# Fitting a minibinder to a bacterial GNAT acetyltransferase

A phenylalanine on one helix of this bacterial GNAT-family acetyltransferase sits where two helices of an 81-residue minibinder reach the target. Nearby, the binder's C-terminal tail runs between target strands and helices.

Target sequence: MIELKIINPIDHFAKVKDLLMQLNPNKQAAYIEETLKKMVMLDNYTCFGLYQAGELLGISSGWTTVRIYCGKHLELDNVIIDNRLQSKGLGKQFFSKIEDWALQNGYDAVGLTTYLSNARSHKFYFNQGYNILGFHFQKTN

Starting binder: MTIKEAIELLKTATFDEVRGIALAVEDQMPERAQQQLQLLLSFHEMAEDDPELAGEIKNIIIALLEAVEDPDDEDAFPNNQ

Co-folded model of the target and the binder:
Amino acid sequence: MIELKIINPIDHFAKVKDLLMQLNPNKQAAYIEETLKKMVMLDNYTCFGLYQAGELLGISSGWTTVRIYCGKHLELDNVIIDNRLQSKGLGKQFFSKIEDWALQNGYDAVGLTTYLSNARSHKFYFNQGYNILGFHFQKTN
Amino acid sequence: MTIKEAIELLKTATFDEVRGIALAVEDQMPERAQQQLQLLLSFHEMAEDDPELAGEIKNIIIALLEAVEDPDDEDAFPNNQ
Repeated sequence: MIELKIINPIDHFAKVKDLLMQLNPNKQAAYIEETLKKMVMLDNYTCFGLYQAGELLGISSGWTTVRIYCGKHLELDNVIIDNRLQSKGLGKQFFSKIEDWALQNGYDAVGLTTYLSNARSHKFYFNQGYNILGFHFQKTN
Repeated sequence: MTIKEAIELLKTATFDEVRGIALAVEDQMPERAQQQLQLLLSFHEMAEDDPELAGEIKNIIIALLEAVEDPDDEDAFPNNQ
């Protein structure tokens, strides 16, 4: 049975850190740990846990904003299912549960950004009903 | 031309060939996907002088067509940073 729960990632720190390291193999563990601690202190942060048979097997971060162009917006990032526990259809189920939660909680939109080079993610999001809205421009310091 | 054939042609298409191939199958796509294709073609044309960006946008067009061709594909989640 697949279940979505809102979790505090600090209460599941070892597992969440492992998942984030799978997602970010070129980042140092200490950087991930410090960044996660900063993320959870922000008032607009939510962490979704994907559970199967009582076991946490995936997470997504969610950030709440209110935007003129789309209303109450849930922005997803750091979305991962443990590669050792993946199975066919889990990603679709995970996203569908997040989308249902967002609808039930008054969100007008769910969105995300993915890298231009990640063709598998583009196909997945098109299949999940997402549309490209435009470019994300970033200037780093 | 079928969507499968268009996908294969796009993999080796030159910059100038992309629009013609994509438009040949546009009417076989749901309206939502047609709107996305038109947006992606405008981005591709914008990238004329940037071959790396143009190539990446072409690959997104291919991904859109692949999604239309196989909408029930539930392969393992590709994870998203």

All structures and binding changes here are computed predictions, not measurements. Each round mutates the reference, meaning the best design so far.

## The tail and helix 4

In round 1, F77Q renders the binder neither more nor less potent in the prediction. Binder Phe77 fills a hydrophobic pocket of target Val79, Ile81, Gly91, Phe95 and Phe124, whereas Gln77 rests against target Arg120. Binder Pro78 and Ala76 take over some pocket contacts, which may offset the loss. The reference stays.

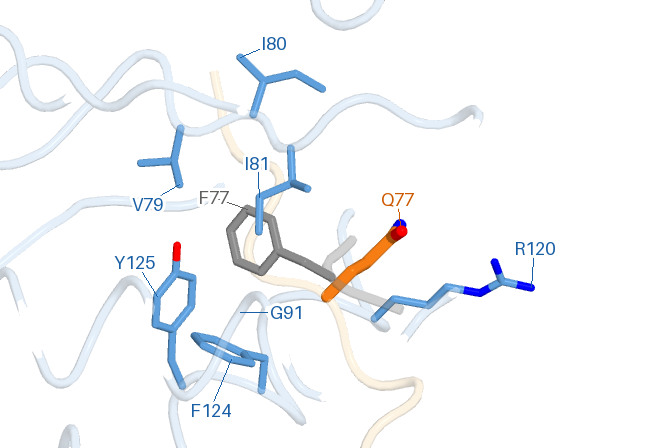
F77Q near target Val79, Ile81, Arg120 and Phe124, with the old side chain gray, the new one orange and target residues blue. The close-ups each come from a single predicted structure, whose polar contacts are dashed; the text counts only contacts that most of the models share.

If E56L is introduced in round 2, binding is predicted to improve. Glu56, on binder helix 4, lies against target Leu116; leucine keeps that contact and adds Ser117. A nonpolar side chain probably suits this greasy neighbor better than a carboxylate does. This design becomes the reference.

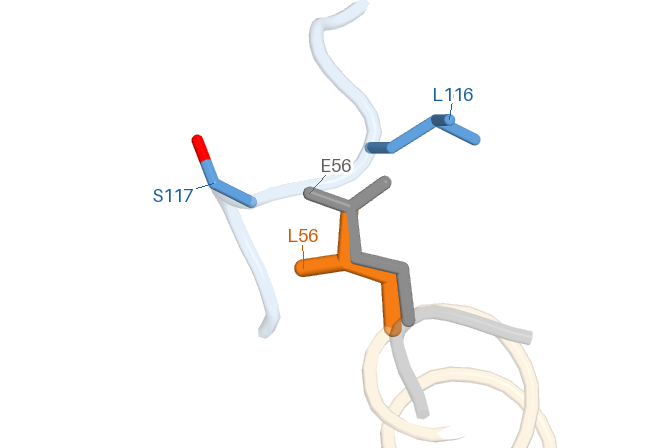
E56L beside target Leu116 and Ser117.

In round 3, the binder with L64Y, A67T, E74M and F77Y is predicted to underperform the reference by far. On helix 4, Tyr64 still meets target Phe126, and Thr67 presses on Phe126 and Asn127. In the tail, Met74 loses a backbone hydrogen bond to target Gly89 and only grazes Lys88, while Tyr77 leaves the pocket for Arg120. The blame cannot be divided, and all four are dropped.

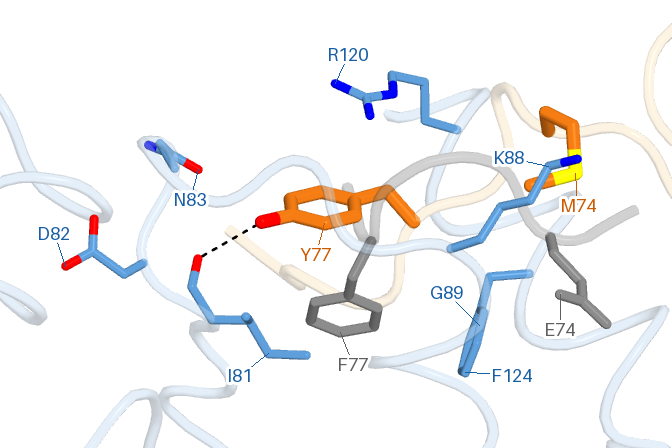
F77Y and E74M near target Ile81, Lys88, Gly89, Arg120 and Phe124.

## Around target Phe126 and along the strands

Bottom line on Q36R with N79D in round 4: much poorer predicted binding. On helix 3, Arg36 abandons target Asn131 and Ile132 to bond with the backbone of Phe126, Gly129 and Tyr130. Binder Arg32 loses its own bonds there, suggesting that the arginines compete. In the tail, Asp79 gives up asparagine's hydrogen bonds to target Ile81 and Asn83. Neither mutation is kept.

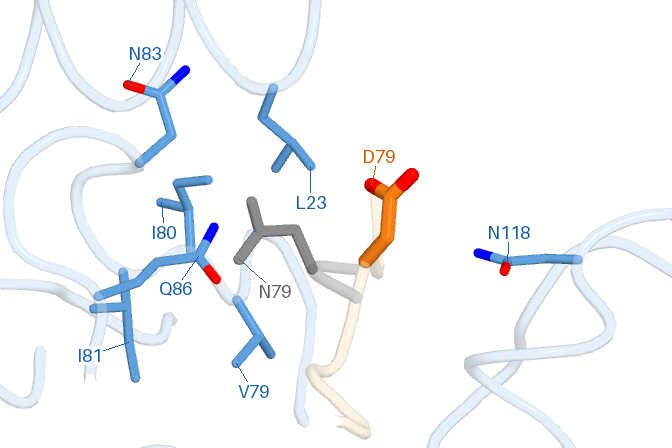
N79D near target Ile80, Ile81, Asn83 and Asn118.

In round 5, A67L renders the binder far less potent in the prediction. Ala67, on helix 4, just brushes target Lys123, Phe126 and Asn127. Leucine yields no reliable pose, so there are no new contacts to read, but the gap may be too tight for a larger side chain. Alanine stays.

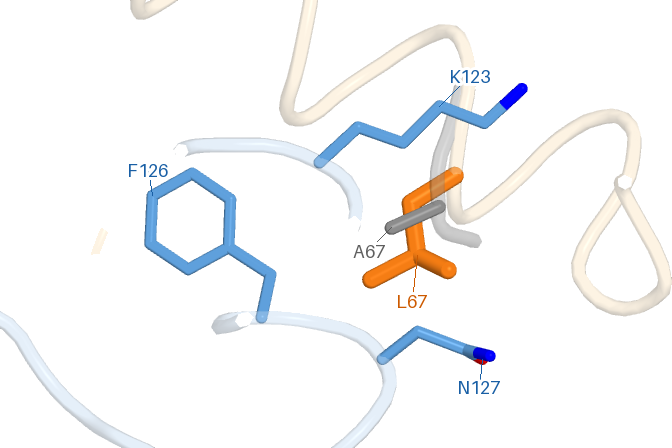
A67L near target Lys123, Phe126 and Asn127.

If Q36N, L39Y, I60L and N80K are introduced in round 6, binding is expected to weaken. Asn36 keeps a hydrogen bond to target Ile132, but both it and Tyr39 lose close packing there. Leu60 retains target His122 and Phe126. Lys80 leaves target Val79, Thr113, Thr114 and Tyr125 for Asn118 and Ser121, perhaps because a charge fits that recess poorly. No single cause is isolated, and the set is discarded.

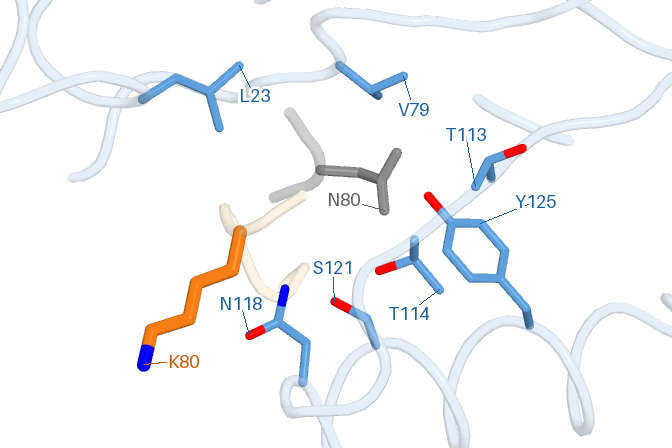
N80K near target Val79, Thr114, Asn118, Ser121 and Tyr125.

In round 7, the binder with I60S roughly matches the reference in predicted binding. Isoleucine lies against target His122 and Phe126, while serine hydrogen-bonds to His122. The polar contact may repay the lost packing, but the reference is unchanged.

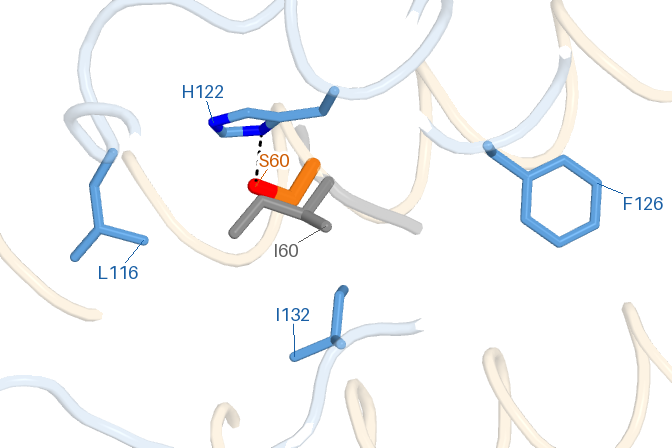
I60S beside target His122 and Phe126.

Bottom line on E48K, L64I, L65Q and F77Q in round 8: improved predicted binding. Binder positions 48 and 65 have no lasting target contact before or after. Ile64 stays on target Phe126, which now also meets binder Arg32, Ala33 and Gln36. Gln77 again swaps the pocket for target Arg120. F77Q alone was neutral, so the gain probably needs another of these mutations, perhaps through resettled helices. All four enter the reference.

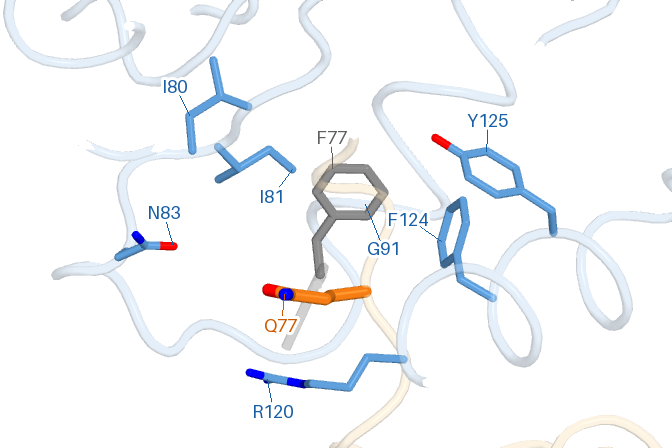
F77Q near target Ile81, Gly91, Arg120 and Phe124.

## Helix 3 and the loop after helix 4

In round 9, F43V with N79I renders the binder less potent in the prediction. On helix 3, the smaller Val43 keeps target Phe135 but loses Gly134. Ile79 has no amide to bond with target Ile81 and Asn83, and its backbone bonds to Thr114 and Ser121 instead. Either change could be responsible, and both are set aside.

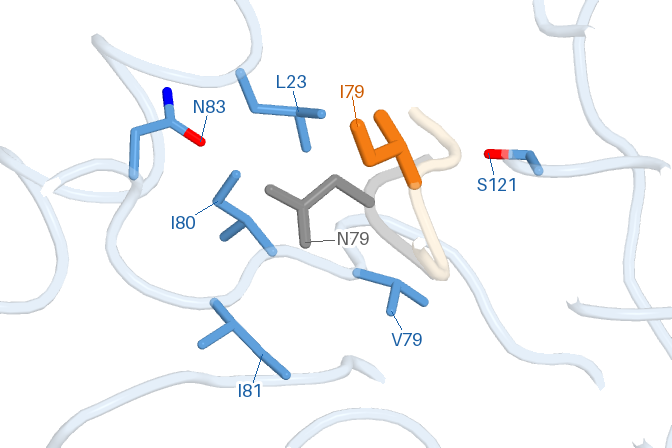
N79I near target Ile80, Ile81, Asn83 and Ser121.

If R32M is introduced in round 10, binding is predicted to weaken greatly. Binder Arg32 hydrogen-bonds to target Asn131 and the backbone of Phe126 and Tyr130. Methionine cannot donate these bonds and hardly reaches Asn131, and binder Ala33 and Gln36 also lose target Phe126. The arginine appears to anchor helix 3, and it remains.

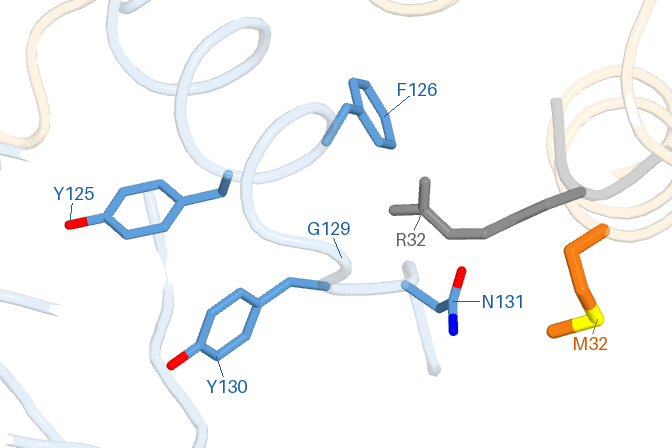
R32M near target Phe126, Gly129, Tyr130 and Asn131.

In round 11, the binder with D72P is predicted to underperform the reference. Asp72 has no stable target contact, while Pro72 touches target Asn127. However, binder Pro71 loses its backbone bond to Asn127, and binder Glu66 its salt bridge to target Lys123. Proline's rigid backbone may bend the loop unfavorably, and Asp72 stays.

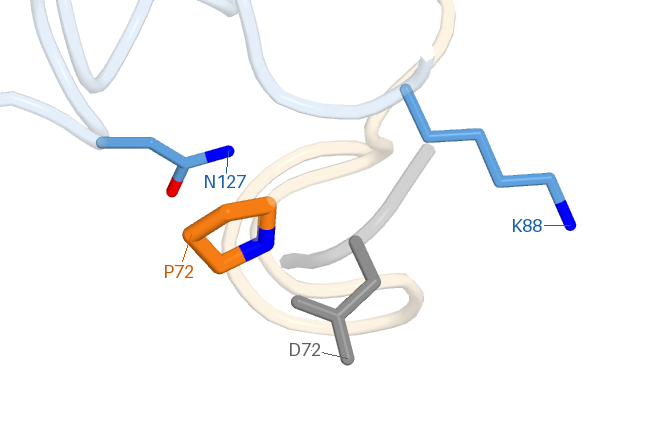
D72P near target Lys88 and Asn127.

## The tail and its pockets

Bottom line on A76L with Q77L in round 12: predicted binding essentially unaffected. Leu76 shifts from target Lys123 and Phe124 to Gln86, Ser87 and Lys88. Leu77 leaves target Arg120 for the pocket around Ile81, Phe95 and Phe124. Binder Glu66, Pro71 and Asp75 lose polar contacts, possibly cancelling the added burial. The reference holds.

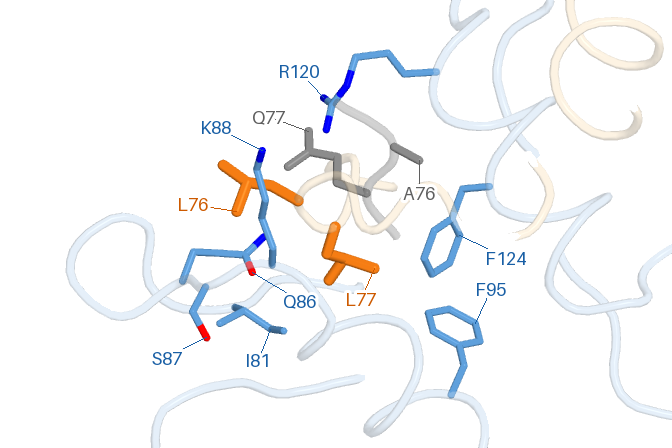
Q77L and A76L near target Ile81, Gln86, Lys88, Phe95 and Phe124.

In round 13, I64Y, A67Y, D75E and Q81I render the binder far less potent in the prediction. Beforehand, Ile64 and Ala67 face target Phe126, Asp75 pairs with target Arg120 and Lys123, and Gln81 bonds to target Leu23 and Asn24. The variant cannot be placed with confidence. Crowding at position 67 would echo round 5, though any of the four may contribute. None is kept.

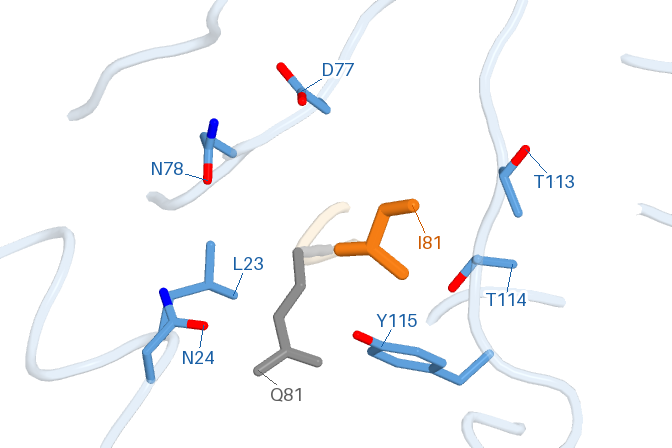
Q81I near target Leu23, Asn24, Asn78 and Tyr115.

If F15Y and N80F are introduced in round 14, binding is expected to improve. Position 15, on helix 2, makes no steady target contact either way. Phe80 gives up asparagine's bonds to target Asn78 and Thr113, keeps the backbone bond to Val79, and nestles among Leu76, Asp77, Val79, Leu112, Thr113, Thr114 and Tyr125. Filling this partly hydrophobic recess is the likelier explanation, although neither mutation is tested alone. The pair joins the reference.

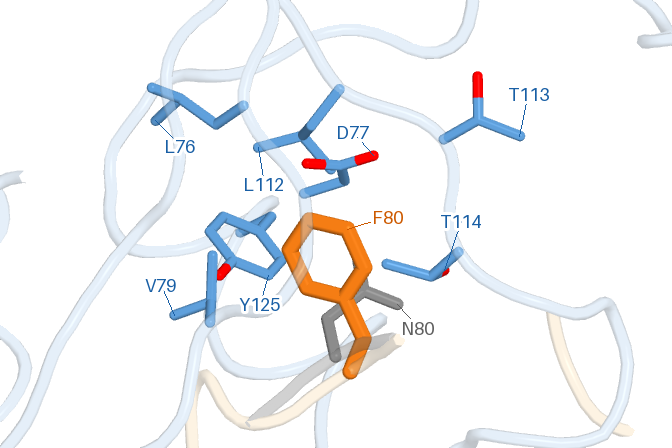
N80F among target Leu76, Val79, Leu112, Thr114 and Tyr125.

In round 15, the binder with I60L and P78I is predicted to fall far below the reference. Leu60 keeps target His122 but loses Leu116. Ile78 retains proline's contacts with target Gly91, Phe95 and Phe124 and adds Val79 and Ile81. Binder Glu66, Val68 and Pro71 lose contacts, yet these changes do not clearly explain so large a drop. Both mutations are dropped.

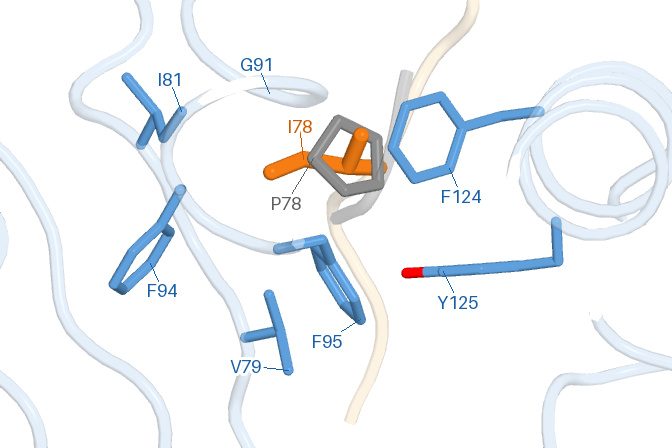
P78I among target Val79, Ile81, Gly91, Phe95 and Phe124.

Bottom line on R32D, I64W, P78G and N79I in round 16: much poorer predicted binding. The pose shifts, and Asp32 makes none of arginine's bonds, though Trp64 still meets target Phe126. Gly78 vacates the pocket, and Ile79 trades hydrogen bonds for contact with target Leu23. Losing Arg32 may suffice, judging by round 10, but is not isolated here. The reference stays.

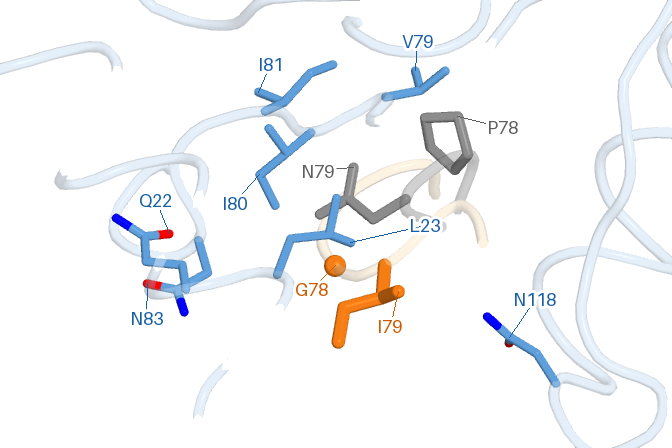
N79I and P78G near target Leu23, Ile80, Ile81 and Asn83.

## The whole interface

The best design comes from round 14 and carries F15Y, E48K, E56L, L64I, L65Q, F77Q and N80F. Its interface is confidently modelled, and its predicted binding is far better than the starting binder's.

Final binder: MTIKEAIELLKTATYDEVRGIALAVEDQMPERAQQQLQLLLSFHEMAKDDPELAGLIKNIIIAIQEAVEDPDDEDAQPNFQ

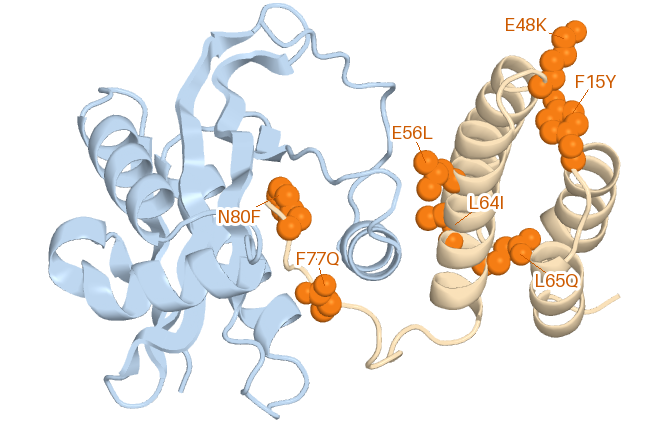
The final complex, with the target pale blue, the binder pale orange and side chains that differ from the start as orange spheres.

The predictions favor a binder that surrounds target Phe126. Single mutations support arginine at binder position 32 to bond with the backbone there, a small residue at 67, and leucine at 56 against target Leu116. With less direct evidence, they favor Gln36, Leu39 and Phe43 along target Ile132 to Phe135, and an aliphatic residue at 64.

In the tail, the predictions favor Pro78 by target Phe95 and Phe124, a hydrogen-bonding Asn79, and Phe80 in the recess by target Leu112 and Tyr125, all judged from combined mutations. Acidic binder residues complement target Arg120 and Lys123. Position 77 tolerates polar or hydrophobic side chains, and 60 tolerates serine. The clearest things to avoid are removing Arg32, adding bulk at 67 and placing proline at 72.